Mutating a minibinder against Group-specific protein

The target was Group-specific protein: MKTPAYKYHISTVFPQWRCDHIIIKESEEKAKYHYYKQFIKQHFIEMPFEQFEKFITCKYLGIVDITALFGQEAPFRKMCHHRRIPFAKRGMRVEAQGRLGRIVGNCKNDLFVILDDNPYKFRFNPRWEIAYLNEDGTIIKDFRKGVYAQ

The starting binder had this sequence: MSKKSKKKLYKKNKKKAKAVLKLMKKGEHKDPFSKKGKAAIRELFKYFSGMMKLADELGIEFDVDEILNEVENQ

This is the structural model for those sequences.
Amino acid sequence: MKTPAYKYHISTVFPQWRCDHIIIKESEEKAKYHYYKQFIKQHFIEMPFEQFEKFITCKYLGIVDITALFGQEAPFRKMCHHRRIPFAKRGMRVEAQGRLGRIVGNCKNDLFVILDDNPYKFRFNPRWEIAYLNEDGTIIKDFRKGVYAQ
Amino acid sequence: MSKKSKKKLYKKNKKKAKAVLKLMKKGEHKDPFSKKGKAAIRELFKYFSGMMKLADELGIEFDVDEILNEVENQ
Repeated sequence: MKTPAYKYHISTVFPQWRCDHIIIKESEEKAKYHYYKQFIKQHFIEMPFEQFEKFITCKYLGIVDITALFGQEAPFRKMCHHRRIPFAKRGMRVEAQGRLGRIVGNCKNDLFVILDDNPYKFRFNPRWEIAYLNEDGTIIKDFRKGVYAQ
Repeated sequence: MSKKSKKKLYKKNKKKAKAVLKLMKKGEHKDPFSKKGKAAIRELFKYFSGMMKLADELGIEFDVDEILNEVENQ
């Protein structure tokens, strides 16, 4: 199954914190705004988006089919069935161990997630300290019971 | 607040922002996920917010690249 998306590389202008953030969104503005909302929440910053934009860079990297980059749909669906997360989809928003990202695939019985603040995929337990989110941030399913519980 | 006082406050905030940027280059403040790193980020953006408000009132341009270059050349 194809999920059309636009890939953006976003980072701050501060040299010591130039983390490569791959954000997949419908537009540059939405990618920047998503990064902004998470950044101000994470760091408790009060600043309008228009001002915050002066501190970030955003590079369009192209149209991507996430399925081609991060494995196959069939193994992903098999893992979701086995791990009893049938609601999970590649491209879905998650907060995994306190870090926001998107599901891109699976590694055996675990999720592969690209985090908003890091371009590398990370392996997460799909049922431990993770919340599955709608695009607007509302919760689909919440497995956070420890230090990341809300 | 007078134009002269606004310019003085802008320079004061700029000096403080540069100090925080230098602090963020070392130790625990270098790590953006540490307590000290997160506190440094909050302080930095407080001073930048103040500078941008003053720059708008003074009709001058806020240029973060200029500030970063000044810190790198010290």

All structures and binding outcomes described here were computed predictions, not measurements.

The first variant, F33L, changed a binder loop residue that only grazed the target's Q42 and D117. The mutation was expected to weaken the complex greatly, so the starting design remained the running best. The variant could not be placed reliably on the target, and the phenylalanine's faint contacts did not explain so large a loss.

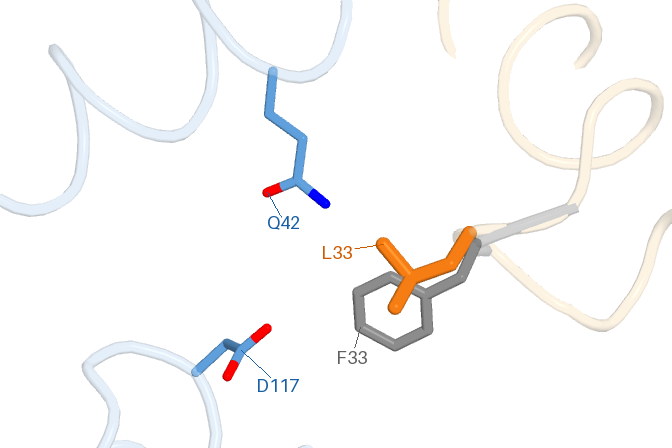
F33L near target Q42 and D117, overlaid on the earlier design's pose, with the old side chain gray, the new one orange and target residues blue. In every panel, a dashed line is a polar contact in that particular model; the text goes by what most predictions agree on, which may be fewer bonds.

Next came K25E in helix 1 and H29Y in the following loop. K25 had no lasting contact with the target, and H29 just brushed target W17. This variant was predicted to bind more tightly, and it became the running best. E25 lightly touched target Q16, Y29 found no steady partner, and binder R42 stopped packing against target F44. These contacts gave no clear reason for the gain, and neither mutation could be credited alone.

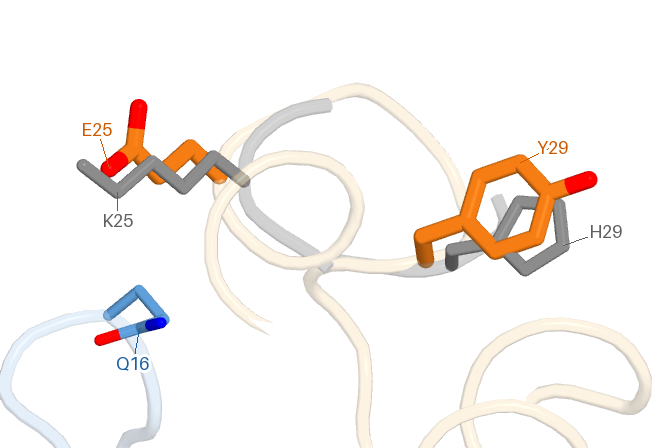
K25E and H29Y, shown with target Q16.

M24A shortened a helix 1 side chain that lay against target Q16 and W17. Its predicted binding was judged better than that of the running best, and it was kept. Alanine still reached both residues. Binder Y29 now packed against target W17 and made a backbone hydrogen bond to it, while binder P32 made one to target H43. Removing bulk probably let the neighboring loop settle closer to the target.

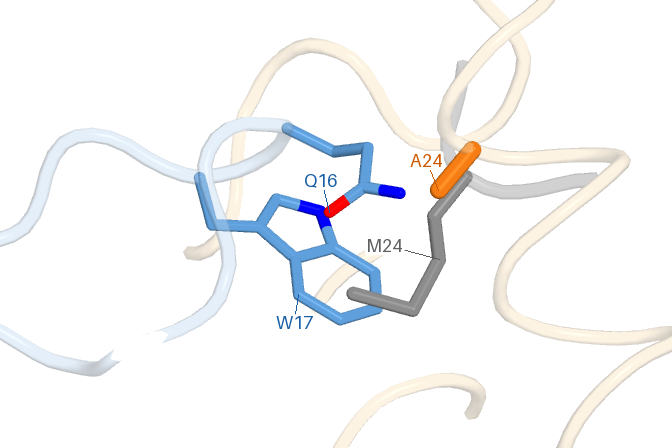
M24A beside target Q16 and W17.

K38Q replaced a helix 2 lysine resting on target H43. It was expected to leave the complex about as strong, and was not adopted. The glutamine hydrogen-bonded to the backbone of target Q42, and binder E25 packed against target Q16. However, the binder lost Y29's packing on W17 and the hydrogen bonds from its P32 and R42 to target H43 and F44, so gains and losses may have cancelled.

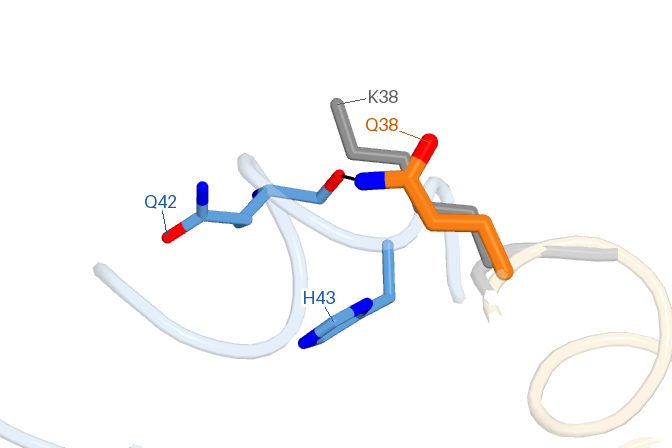
K38Q with target Q42 and H43.

In helix 3, V64H changed a valine that leaned on target F55. The modelled complex was weaker than the running best, so valine stayed. Histidine packed against target K54 and F55 and hydrogen-bonded to the K54 backbone, but binder L21 lost its hold on target F14 and Q16, and binder M52 left target M47. Accommodating the larger, polar ring may have shifted the binder at the expense of contacts elsewhere.

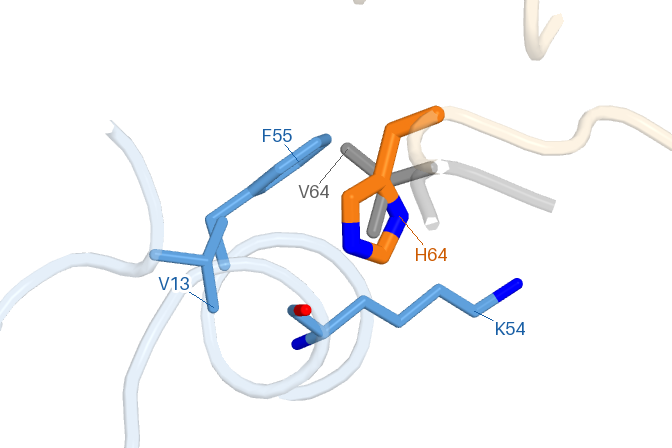
V64H with target V13, K54 and F55.

The next variant combined F33N and M52I. F33 by now packed against target Q42, while M52, in helix 2, lay across target M47, Q51, K54 and F55. Predicted binding was about equal to the running best, and neither mutation was retained. N33 hydrogen-bonded to Q42, and I52 kept the methionine's partners except M47. An aromatic ring thus seemed dispensable at position 33 in this background, perhaps because a polar contact could stand in for it.

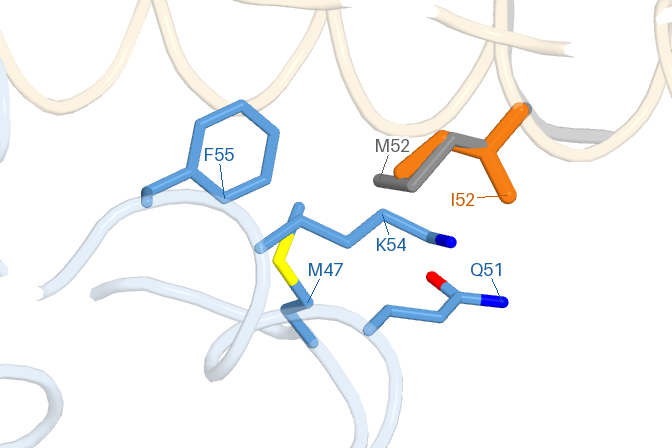
M52I among target M47, Q51, K54 and F55.

A40W and I41L altered adjacent helix 2 residues. A40 scarcely reached target W17, whereas I41 nestled against target W17, F39 and H43. The pair was expected to weaken the complex severely and was dropped. W40 packed against W17, L41 kept the isoleucine's partners, and binder R42 gained packing on H43. Yet binder Y29 came off W17, and R42 lost its hydrogen bond to the backbone of target F44. Crowding by tryptophan or the different branching of leucine could have been responsible.

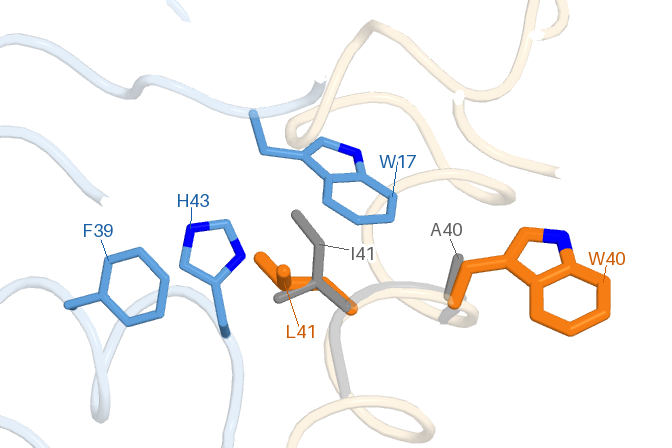
A40W and I41L with target W17, F39 and H43, the old binder overlaid on the new pose.

K30R and L44A followed. In the loop, K30 had only skimmed target W17; in helix 2, L44 packed against target F14 and W17. The variant was predicted to bind more tightly and became the running best. R30 hydrogen-bonded to the backbone of target P15 and lay along Q16. A44 retained W17, and binder L21 gained packing on Q16 and W17, although binder Y29, P32 and K38 gave up contacts. Arginine's reach, the room freed by alanine, or both may have helped.

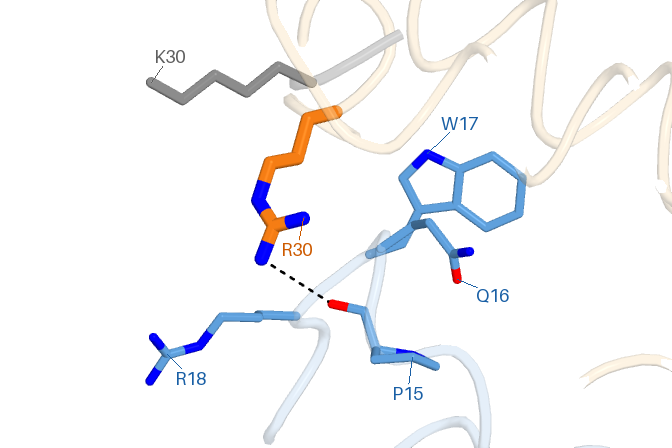
K30R beside target P15, Q16, W17 and R18.

M52I was then tried alone, with the methionine now touching target Q51, K54 and F55. Its computed binding was judged equivalent to the running best, and methionine stayed. Isoleucine held the same partners, and binder F62 picked up target K54. Either aliphatic side chain apparently covered this patch of target helix adequately.

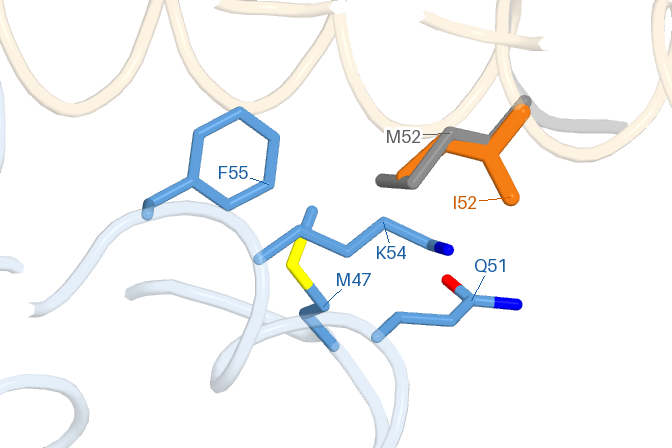
M52I with target M47, Q51, K54 and F55.

R30T with I41F changed both the arginine that engaged target P15 and Q16 and the isoleucine against target W17, F39 and H43. Together they were expected to make the complex much weaker, and were discarded. T30 made only glancing contact with Q16 and W17, without the P15 hydrogen bond. F41 added target F14 and C19 to its partners, but binder L21 lost its packing on Q16. Threonine may have been too short, or the ring too bulky; the pairing left this unresolved.

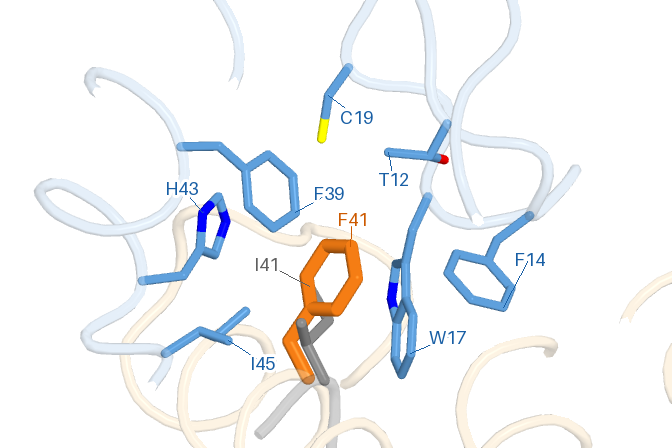
I41F among target F14, W17, C19, F39 and H43.

Another variant paired I41M with M52I, at the positions facing target W17, F39 and H43 and target Q51, K54 and F55, respectively. It was predicted to bind about as tightly as the running best, which stood. Both new side chains kept those partners, while binder P32 and F33 gained contact with H43, and binder R42 with target I45. Since M52I alone had been neutral, flexible methionine seemed an acceptable substitute at position 41.

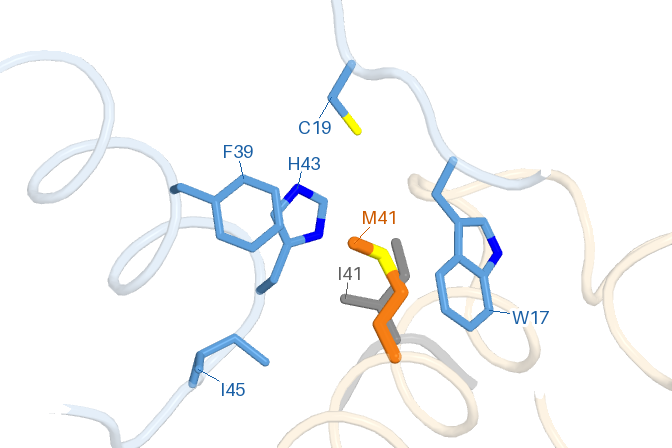
I41M with target W17, C19, F39, H43 and I45.

L21E replaced a helix 1 leucine that packed against target F14, Q16 and W17 and made a backbone hydrogen bond to Q16. Its predicted binding was judged far worse, and leucine was retained. Glutamate held only W17. Binder R30 lost P15 and Q16 on the target, and binder A44 lost W17, though R42 regained its bond to target F44. A charged group is costly to bury beside aromatic rings, and it probably unsettled the fit around this target loop.

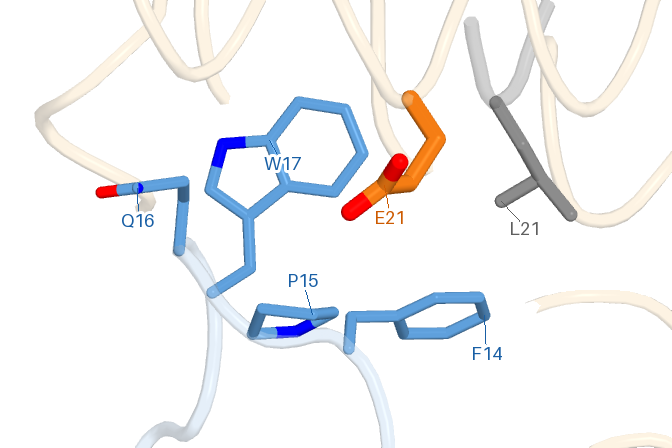
L21E beside target F14, P15, Q16 and W17.

M52Y put an aromatic ring where methionine met target Q51, K54 and F55. It was expected to weaken the complex sharply and was not kept. Tyrosine touched Q51 and K54 but no longer F55. Methionine and isoleucine had both reached that phenylalanine, suggesting that the large, rigid ring fitted this spot poorly.

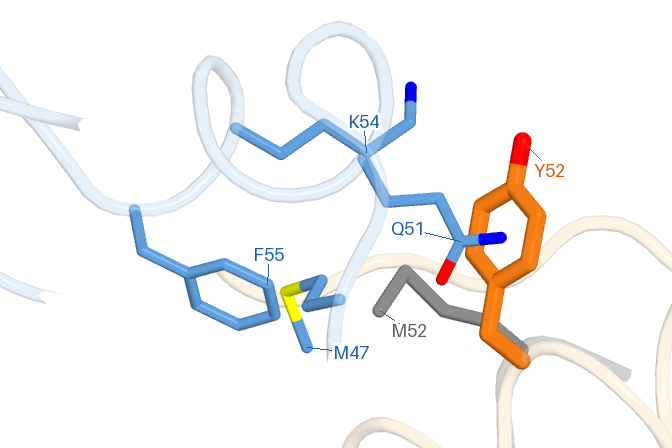
M52Y with target M47, Q51, K54 and F55.

S49K lengthened a helix 2 residue that had marginal contact with target E46 and M47. The modelled complex was about as tight as the running best, so serine remained. Lysine hydrogen-bonded to the E46 backbone, but such a bond may have gained little over those both groups could make with water.

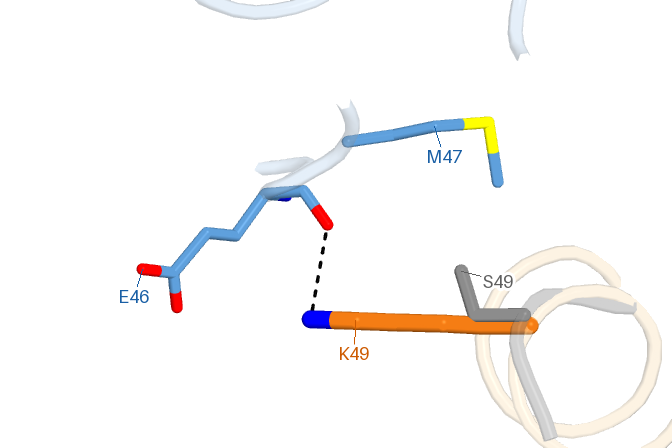
S49K near target E46 and M47.

F45L trimmed a helix 2 side chain surrounded by target F14, F39, I45, M47, F52 and F55. Computed binding came out roughly equivalent, and the running best was unchanged. Leucine lost F39 and F52, and binder R30 lost its bond to target P15. In return, binder P32 and R42 hydrogen-bonded to target H43, and R42 packed against target I45. The smaller hydrophobic residue apparently sufficed, perhaps helped by these adjustments.

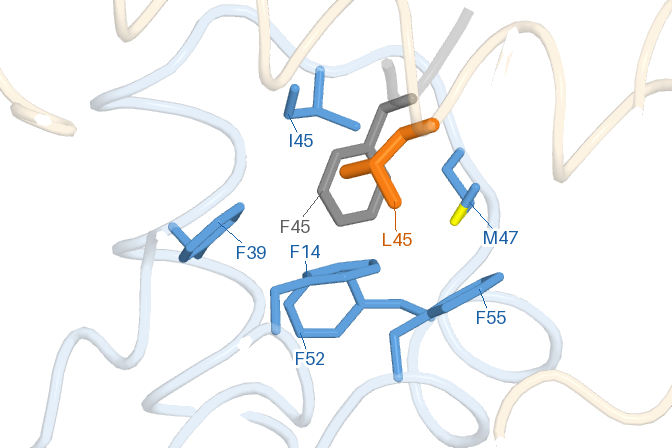
F45L among target F14, F39, I45, M47, F52 and F55.

L21Y enlarged the leucine lying against target F14, Q16 and W17. It was expected to weaken the complex and was set aside. Tyrosine kept F14 and Q16 and added a hydrogen bond to Q16, but lost W17. Binder A24 also left Q16, and binder R30 lost its bond to target P15, while R42 regained its bond to target F44. As with glutamate, though less severely, the fit to the target loop seemed disturbed.

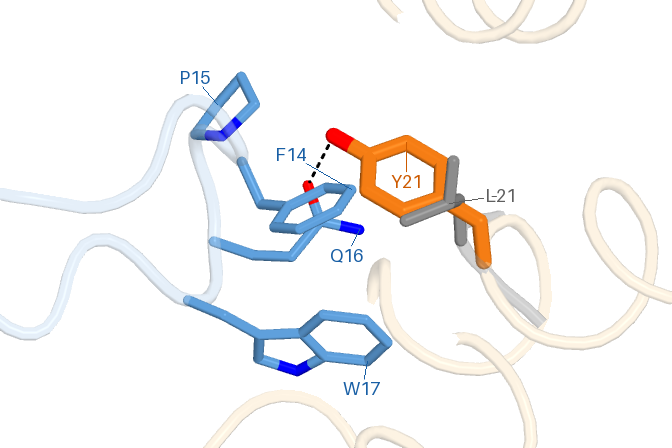
L21Y beside target F14, P15, Q16 and W17.

The best design overall carried M24A, K25E, H29Y, K30R and L44A. It was predicted to bind far better than the start, with a confidently modelled interface, and had this sequence: MSKKSKKKLYKKNKKKAKAVLKLAEKGEYRDPFSKKGKAAIREAFKYFSGMMKLADELGIEFDVDEILNEVENQ

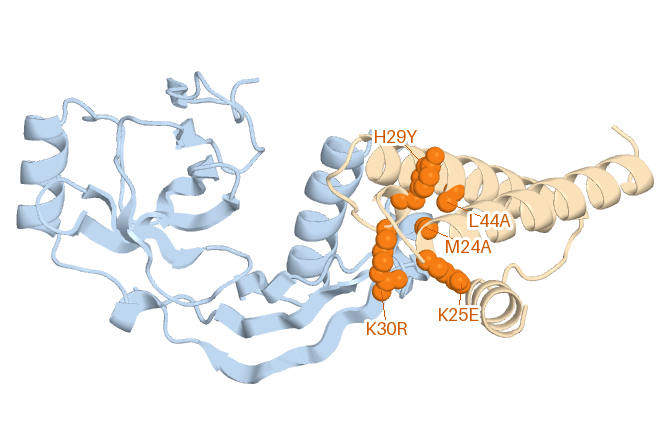
The final complex, with the target pale blue, the binder pale orange and side chains that differ from the start as orange spheres.

The predictions favored a binder that fitted closely around the target loop from F14 to W17. On the binder, that meant leucine at 21, a small alanine at 24, a backbone hydrogen bond from Y29 and packing from P32. Arginine at 30 with alanine at 44 was favored as a pair, as was E25 with Y29. Hydrophobic binder side chains covered the adjoining aromatic surface, including target F39 and F55: isoleucine or methionine at 41 and 52, phenylalanine or leucine at 45, and valine at 64. Binder F48, F62 and L68 completed the hydrophobic face and R42 rested on target F44, but these were never varied.

The predictions disfavored glutamate or tyrosine at binder position 21, tyrosine at 52, histidine at 64 and, for unclear reasons, leucine at 33, along with the pairs A40W with I41L and R30T with I41F. New hydrogen bonds from positions 38 and 49 brought no predicted gain, and added bulk tended to be penalized when it displaced existing packing on target F14, W17 or F55.